Engineer: The target is a PemK/MazF family toxin from a type II toxin-antitoxin system of Ekhidna sp., and the binder is a 75-residue minibinder.

Target sequence: MKSIMALKRNKFDLWLANLGVKAGTEMGKVRPVVIVQSDILNALNSTIVCPISSSPWEMTHLQIQLEEGESGLLHDSVIFIDQLRALDNDKLIRKLGTLSMEKQSQLNQKLKQILDLT

Starting binder: MSFLSEFRDLRSEGADDEEIAEAVHTMLIGYEDVDADELEKGIQEALDFLREKAPGKTETIREAEELLEAVRASQ

Computed backbone of the complex, before any changes:
Amino acid sequence: MKSIMALKRNKFDLWLANLGVKAGTEMGKVRPVVIVQSDILNALNSTIVCPISSSPWEMTHLQIQLEEGESGLLHDSVIFIDQLRALDNDKLIRKLGTLSMEKQSQLNQKLKQILDLT
Amino acid sequence: MSFLSEFRDLRSEGADDEEIAEAVHTMLIGYEDVDADELEKGIQEALDFLREKAPGKTETIREAEELLEAVRASQ
């Protein structure tokens, strides 16, 4: 049996992903992403994610801060919730870790806010 | 900071082959903000180093080989 089942794509997991060439305002390059879709969508060939970056940023109210060492990250980083997008599953390279329960709660709250959900 | 520059900095600072092999493992799992073709080249350089200077790091070599395949498939 392959260990593919141990590398399932679950909500709140962090993965290294190839976002491709930067196009306009969309983030590109290889970087961490966090899975934000429901696990019931795992049969699909794509996954909805938010990119993560350690680069300088301007807007903190649309972002969640992560600390070095958290969830498999080597650098202080930020989840860019407004950059939510679907990726083909072949763009997901390697699992890095999973968000803490506190950050999972923050992420859900921010997603509700930016999508205007009650 | 690119994967290639970090690798070369460790060498210039006098790190031994075991220290470089550990740093390569850390870089392989924490990498970001790099073009995929640049990452591919960096992983290949790390593999060449490990196979020549730290061939006993079989788990690190296997992990780098798997990462290289995944990066290639993602392009």

Where is the site?

Analyst: It takes in target strand residues such as L16, N18, V30, R31, P32, S54, I93 and R94, with D90 and K91 in a helix and K29 and L74 in loops. The binder meets it with a loop around position 33 and with helices 3 and 4. Every structure and outcome here is computed, and none has been tested by experiment.

Engineer: Quick sanity check on S to I at position 74: gain, loss or wash?

Analyst: A large predicted loss. Binder S74, in helix 4, hydrogen-bonds to target N18, makes backbone hydrogen bonds to N18 and K91, and rests against I93. The mutant has no reliable docked arrangement. Isoleucine lacks the hydroxyl and is probably too bulky for this polar spot.

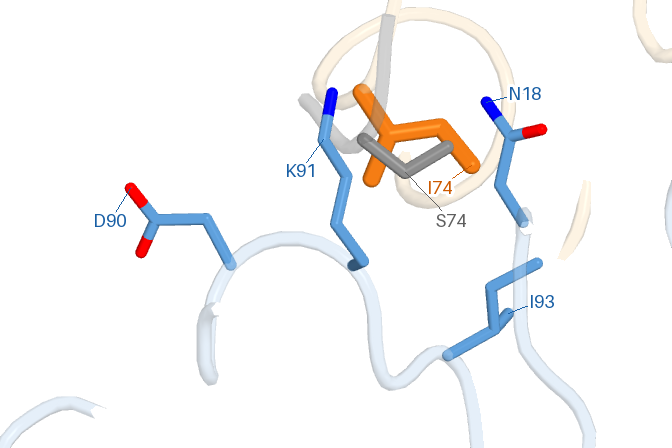
S to I at position 74 near target N18, D90, K91 and I93, with the old side chain gray, the new one orange and target residues blue. Only one of the repeated predictions is pictured each time, with dashes for its possible hydrogen bonds; the discussion ignores those that don't recur across predictions.

Engineer: How does E to D at position 32 alter the way the binder recognises the target?

Analyst: Predicted recognition is about the same. The shorter acid stops touching target R31, but still lies against P32 and hydrogen-bonds to S54, which seems to be enough for this loop residue.

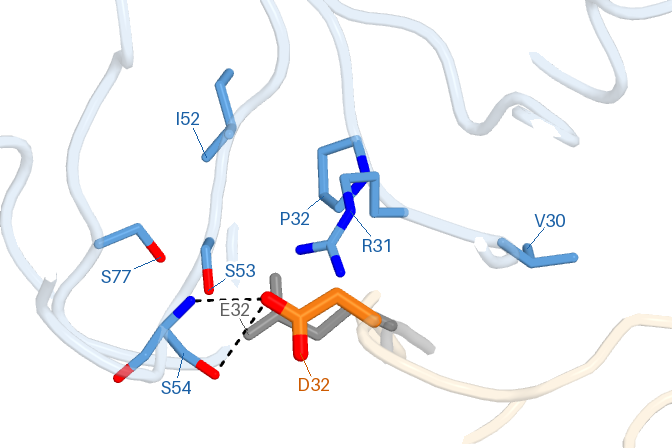
E to D at position 32, with target R31, P32 and S54.

Engineer: Would you expect L to Q at position 39 to loosen the binder's hold?

Analyst: Yes, the predicted hold loosens sharply. Binder L39, in helix 3, sits against target V30, and with glutamine no convincing complex emerges. A polar amide likely spoils that hydrophobic contact, and may also unsettle the binder's own core.

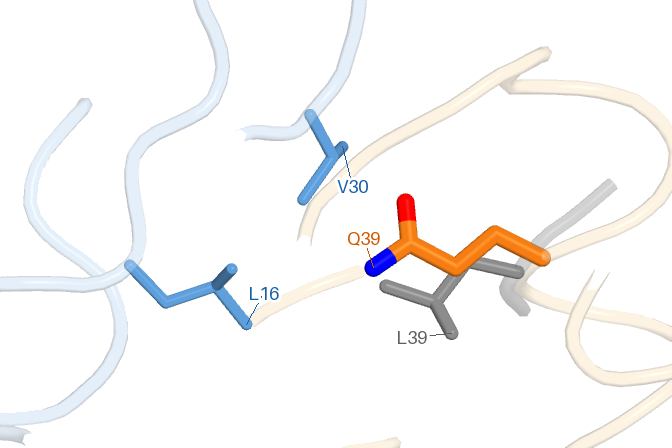
L to Q at position 39, overlaid on the parent's pose, with target L16 and V30.

Engineer: Is E to Q at position 63 a gain, a loss or a wash?

Analyst: A predicted wash. Binder E63, in helix 4, only grazes target R94, and glutamine makes no lasting contact. Elsewhere, binder F3, G30 and Y31 engage target L74, R94 and L16 respectively, while binder E32 loses contacts and D33 loses its salt bridge to target K29. Those shifts may cancel.

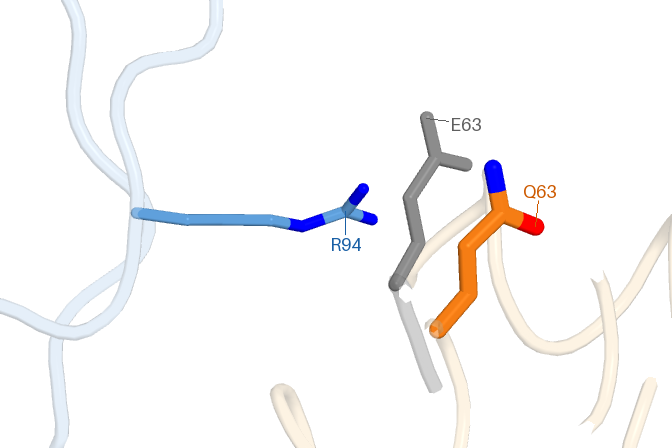
E to Q at position 63, with target R94.

Engineer: What does S to Y at position 74 do to recognition?

Analyst: It worsens greatly in the prediction, with no dependable placement on the target. Tyrosine has a hydroxyl, but at the end of a large ring, far from where serine meets target N18. Together with isoleucine, this suggests there is room only for something small.

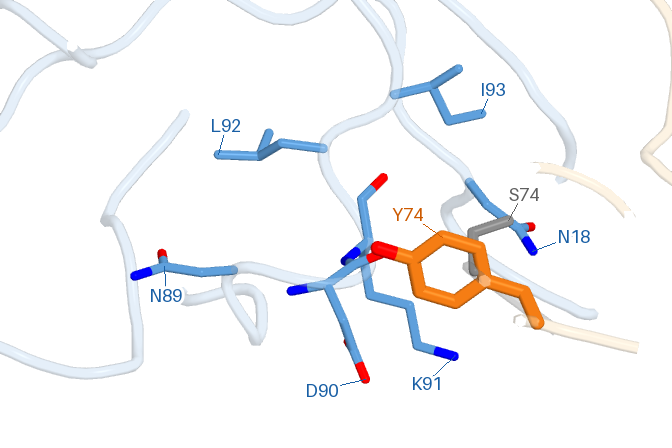
S to Y at position 74, overlaid on the parent's pose, with target N18, D90, K91 and I93.

Engineer: Would Y to R at position 31 loosen the hold?

Analyst: No, the modelled hold is essentially unchanged. Either side chain at this loop position just brushes target L16, so this parent appears to have little to lose there.

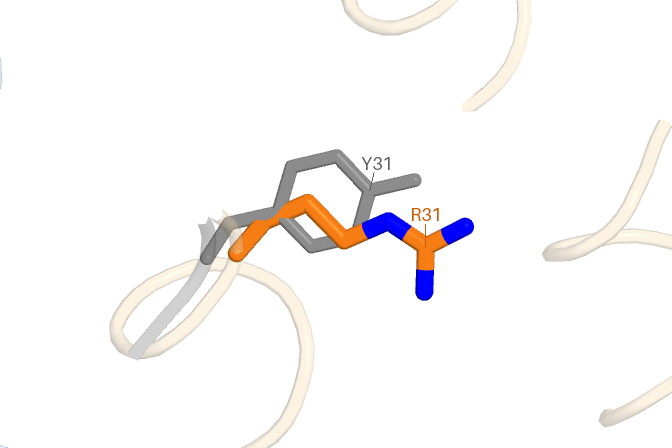
Y to R at position 31, with no target residue near enough to draw.

Engineer: Quick check on L to D at position 28: gain, loss or wash?

Analyst: A computed wash. This helix 2 residue trades a faint contact with target R94 for one with L74. Binder Y31 settles against target L74, while binder E32 loses contacts with P32 and S54, and binder D33 its salt bridge to K29. The interface rearranges without net benefit.

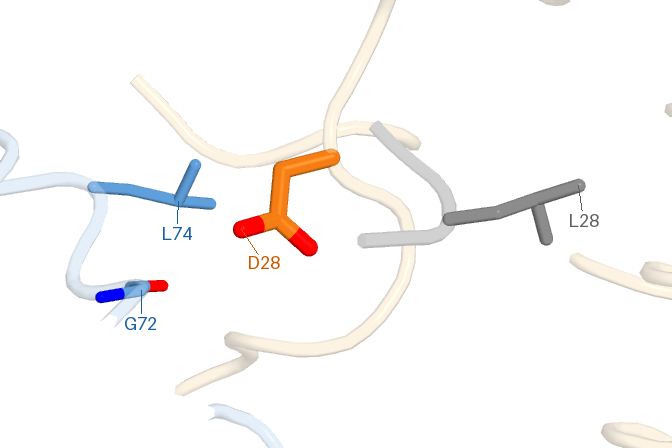
L to D at position 28, with the parent overlaid on the new pose, near target G72 and L74.

Engineer: How does D to I at position 33 alter recognition?

Analyst: Predicted recognition improves greatly, and this mutant becomes the parent. In the binder's loop, D33 forms salt bridges with target K29 and R31 and hydrogen-bonds to S55 and the V30 backbone. Isoleucine instead packs against K29, R31 and P32. Lysine and arginine have long hydrocarbon stems, and covering those and the proline plausibly pays better than pairing charges in water.

The neighbours shift too. Binder Y31 now lies against target L16 and P32, and the backbone of binder G30 bonds to target R94. Binder E32 lets go of target P32 and S54, and binder L67 leaves R94. The gain may belong partly to this reseating.

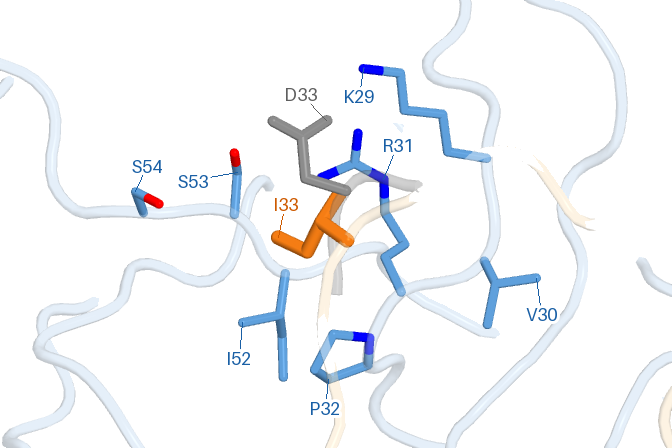
D to I at position 33, with target K29, V30, R31, P32 and S54.

Engineer: Would you expect V to H at position 34 to loosen the hold?

Analyst: Yes, the predicted hold is far weaker. This loop residue keeps its backbone hydrogen bond to target V30, and binder E32 gains a bond to target H75, but binder I33 slips off target P32. The larger, more polar ring may distort the loop.

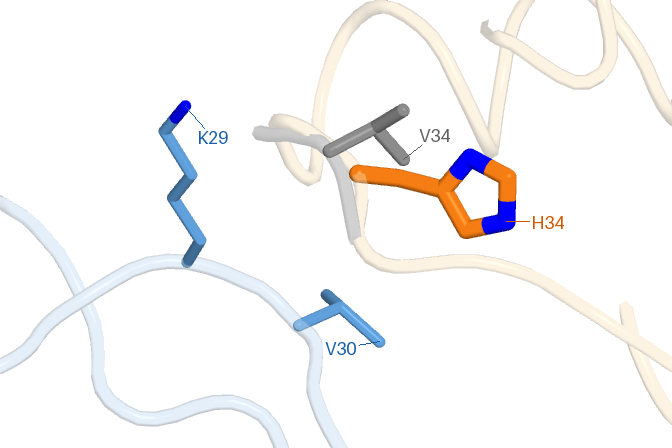
V to H at position 34, with target K29 and V30.

Engineer: Gain, loss or wash for A to Q at position 73?

Analyst: A predicted wash. Both residues only skim target D90 from helix 4, so a neutral amide seems to be tolerated without adding anything.

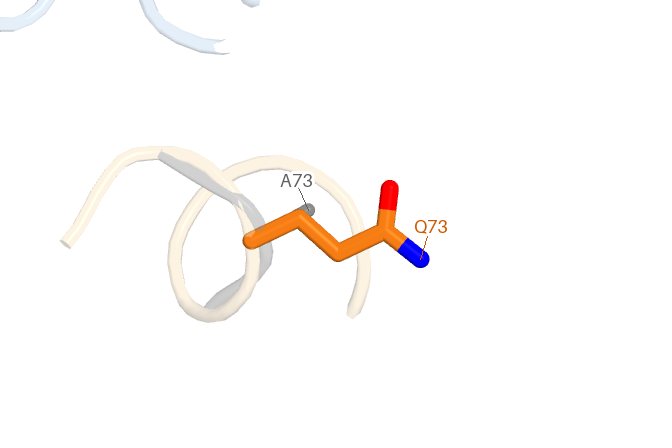
A to Q at position 73, with no target residue within drawing range.

Engineer: Does R to I at position 62 alter recognition?

Analyst: Predicted recognition hardly moves. Neither side chain at this helix 4 position keeps in touch with the target, which probably explains why removing the charge matters so little.

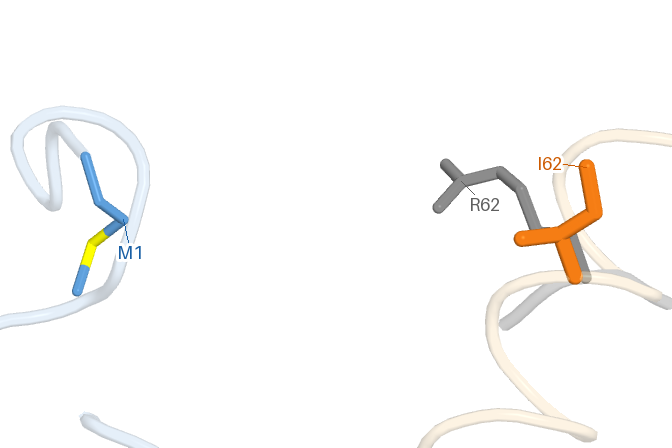
R to I at position 62, with target M1.

Engineer: Would V to R at position 34 loosen the hold?

Analyst: Yes, considerably, by prediction. The backbone bond to target V30 survives again, so the contacts don't explain the drop. Since histidine also fares badly, compact, branched valine may be what keeps the loop in a suitable shape.

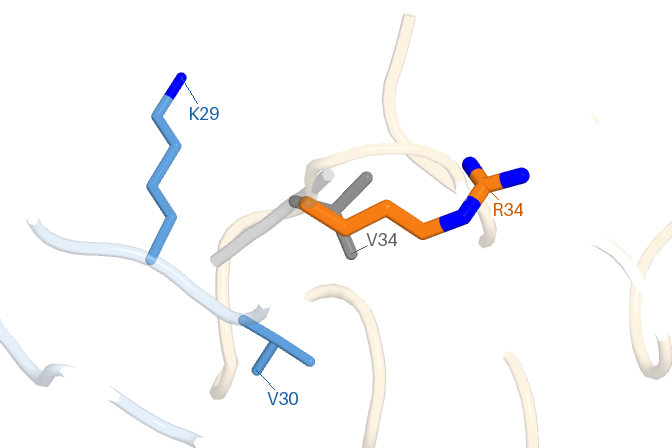
V to R at position 34, with target K29 and V30.

Engineer: Quick check on Y to S at position 31: gain, loss or wash?

Analyst: A predicted loss. In this parent, binder Y31 nestles among target L16, P32, L73, L74 and L96 and hydrogen-bonds to the L74 backbone. Serine keeps such a bond, but of that packing only L96 remains. Binder I33 also loses target P32, and new contacts from binder F3 and D35 don't compensate. The ring seems to matter once it is seated in this hydrophobic patch, which it isn't in the earlier parent that tolerates arginine.

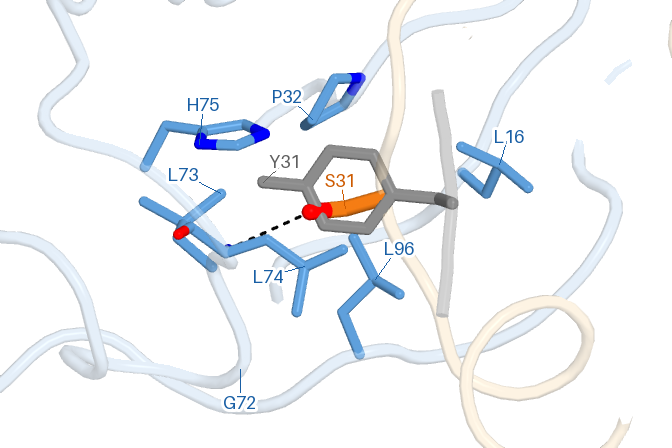
Y to S at position 31, with target L16, P32, L73, L74 and L96.

Engineer: How does A to V at position 36 affect recognition?

Analyst: It is about unchanged in the model. Alanine in helix 3 is only just within reach of target N18 and V30, whereas valine presses against them. Added contact alone doesn't guarantee a better design.

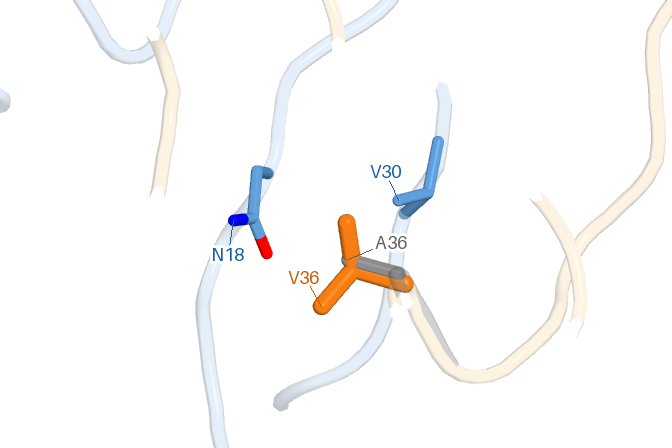
A to V at position 36, with target N18 and V30.

Engineer: Would you expect E to Y at position 32 to loosen the hold?

Analyst: No, it tightens the predicted hold, and the substitution joins I33 in the parent. Both glutamate and tyrosine only graze target V30 here, so direct contacts leave the improvement unexplained. An effect on the loop's shape is possible.

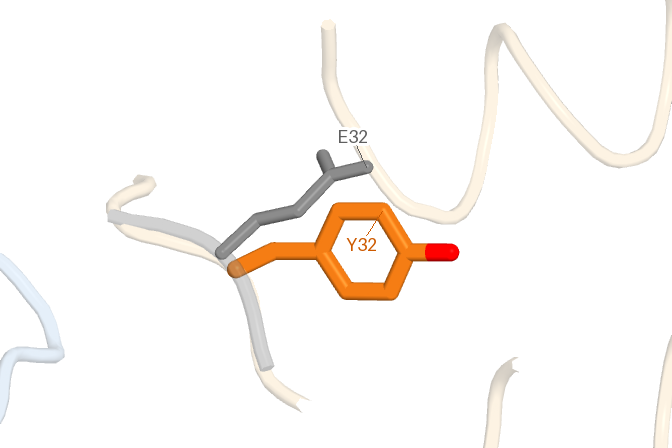
E to Y at position 32, with no target residue close enough to show.

Engineer: Is I to N at position 33 a gain, a loss or a wash?

Analyst: A large predicted loss. Packing against target K29, R31 and P32 gives way to a hydrogen bond with R31. Asparagine and aspartate both trail isoleucine badly, which suggests that this position needs a hydrophobic side chain and that removing the negative charge is not enough.

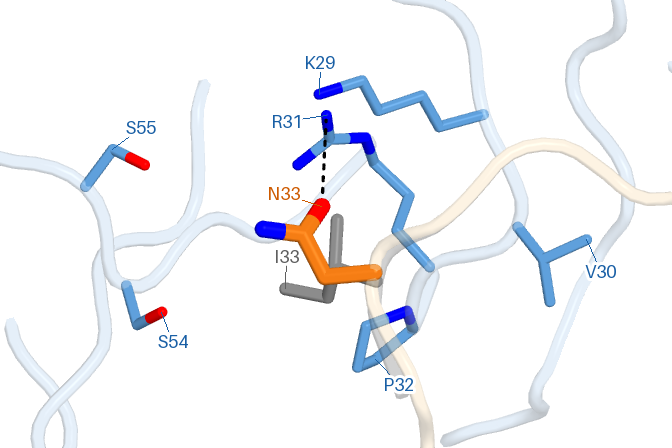
I to N at position 33, with target K29, R31 and P32.

Engineer: How does A to E at position 73 alter recognition?

Analyst: Predicted recognition is much worse, although the contact with target D90 stays marginal. Neutral glutamine, of similar size, is tolerated in the previous parent, so repulsion between the acids is a reasonable but unconfirmed explanation.

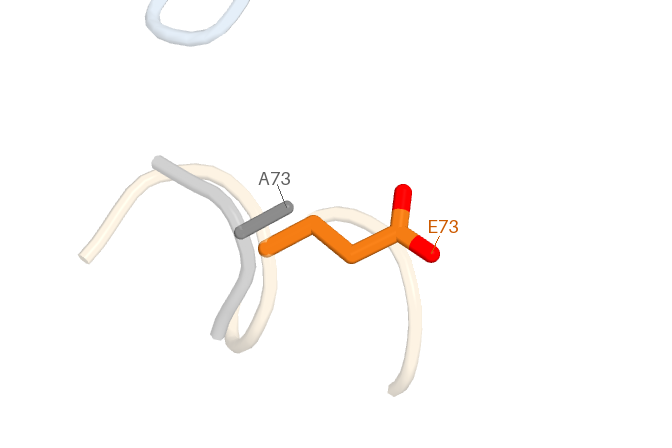
A to E at position 73, with no target residue near enough to appear.

Engineer: Which design comes out best overall?

Analyst: The one carrying D to I at position 33 and E to Y at position 32. It is predicted to be far better than the start, with a confidently modelled interface.

Final binder: MSFLSEFRDLRSEGADDEEIAEAVHTMLIGYYIVDADELEKGIQEALDFLREKAPGKTETIREAEELLEAVRASQ

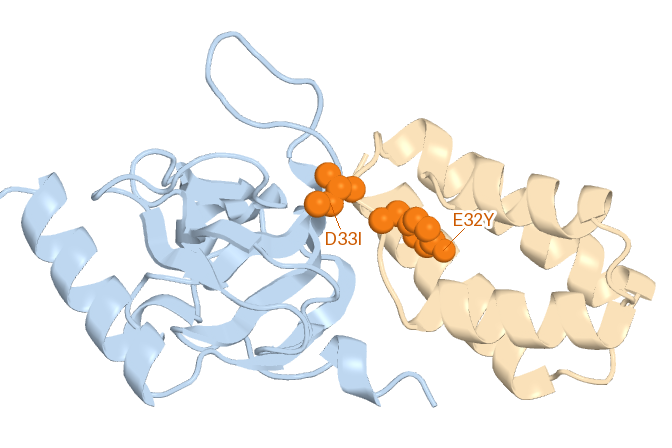
The final complex, with the target pale blue, the binder pale orange and the substituted side chains at positions 32 and 33 as orange spheres.

Engineer: So what does this target want from a binder?

Analyst: The predictions favor hydrophobic packing from the binder's loop: isoleucine at 33 across target K29, R31 and P32, and tyrosine at 31 in the patch around target L16 and L74. They prefer valine at 34, whose backbone pairs with target V30, and tyrosine at 32, for unclear reasons. Backbone bonds from binder positions 28 to 30 to target R94 accompany this arrangement.

In the helices, they favor leucine at 39 against target V30 and a small serine at 74 bonding to target N18, while binder A70 and V71 lie on target I93. They argue against short polar residues at 33, shrinking the seated ring at 31, large polar residues at 34, glutamine at 39, bulk at 74, and an acid at 73 beside target D90.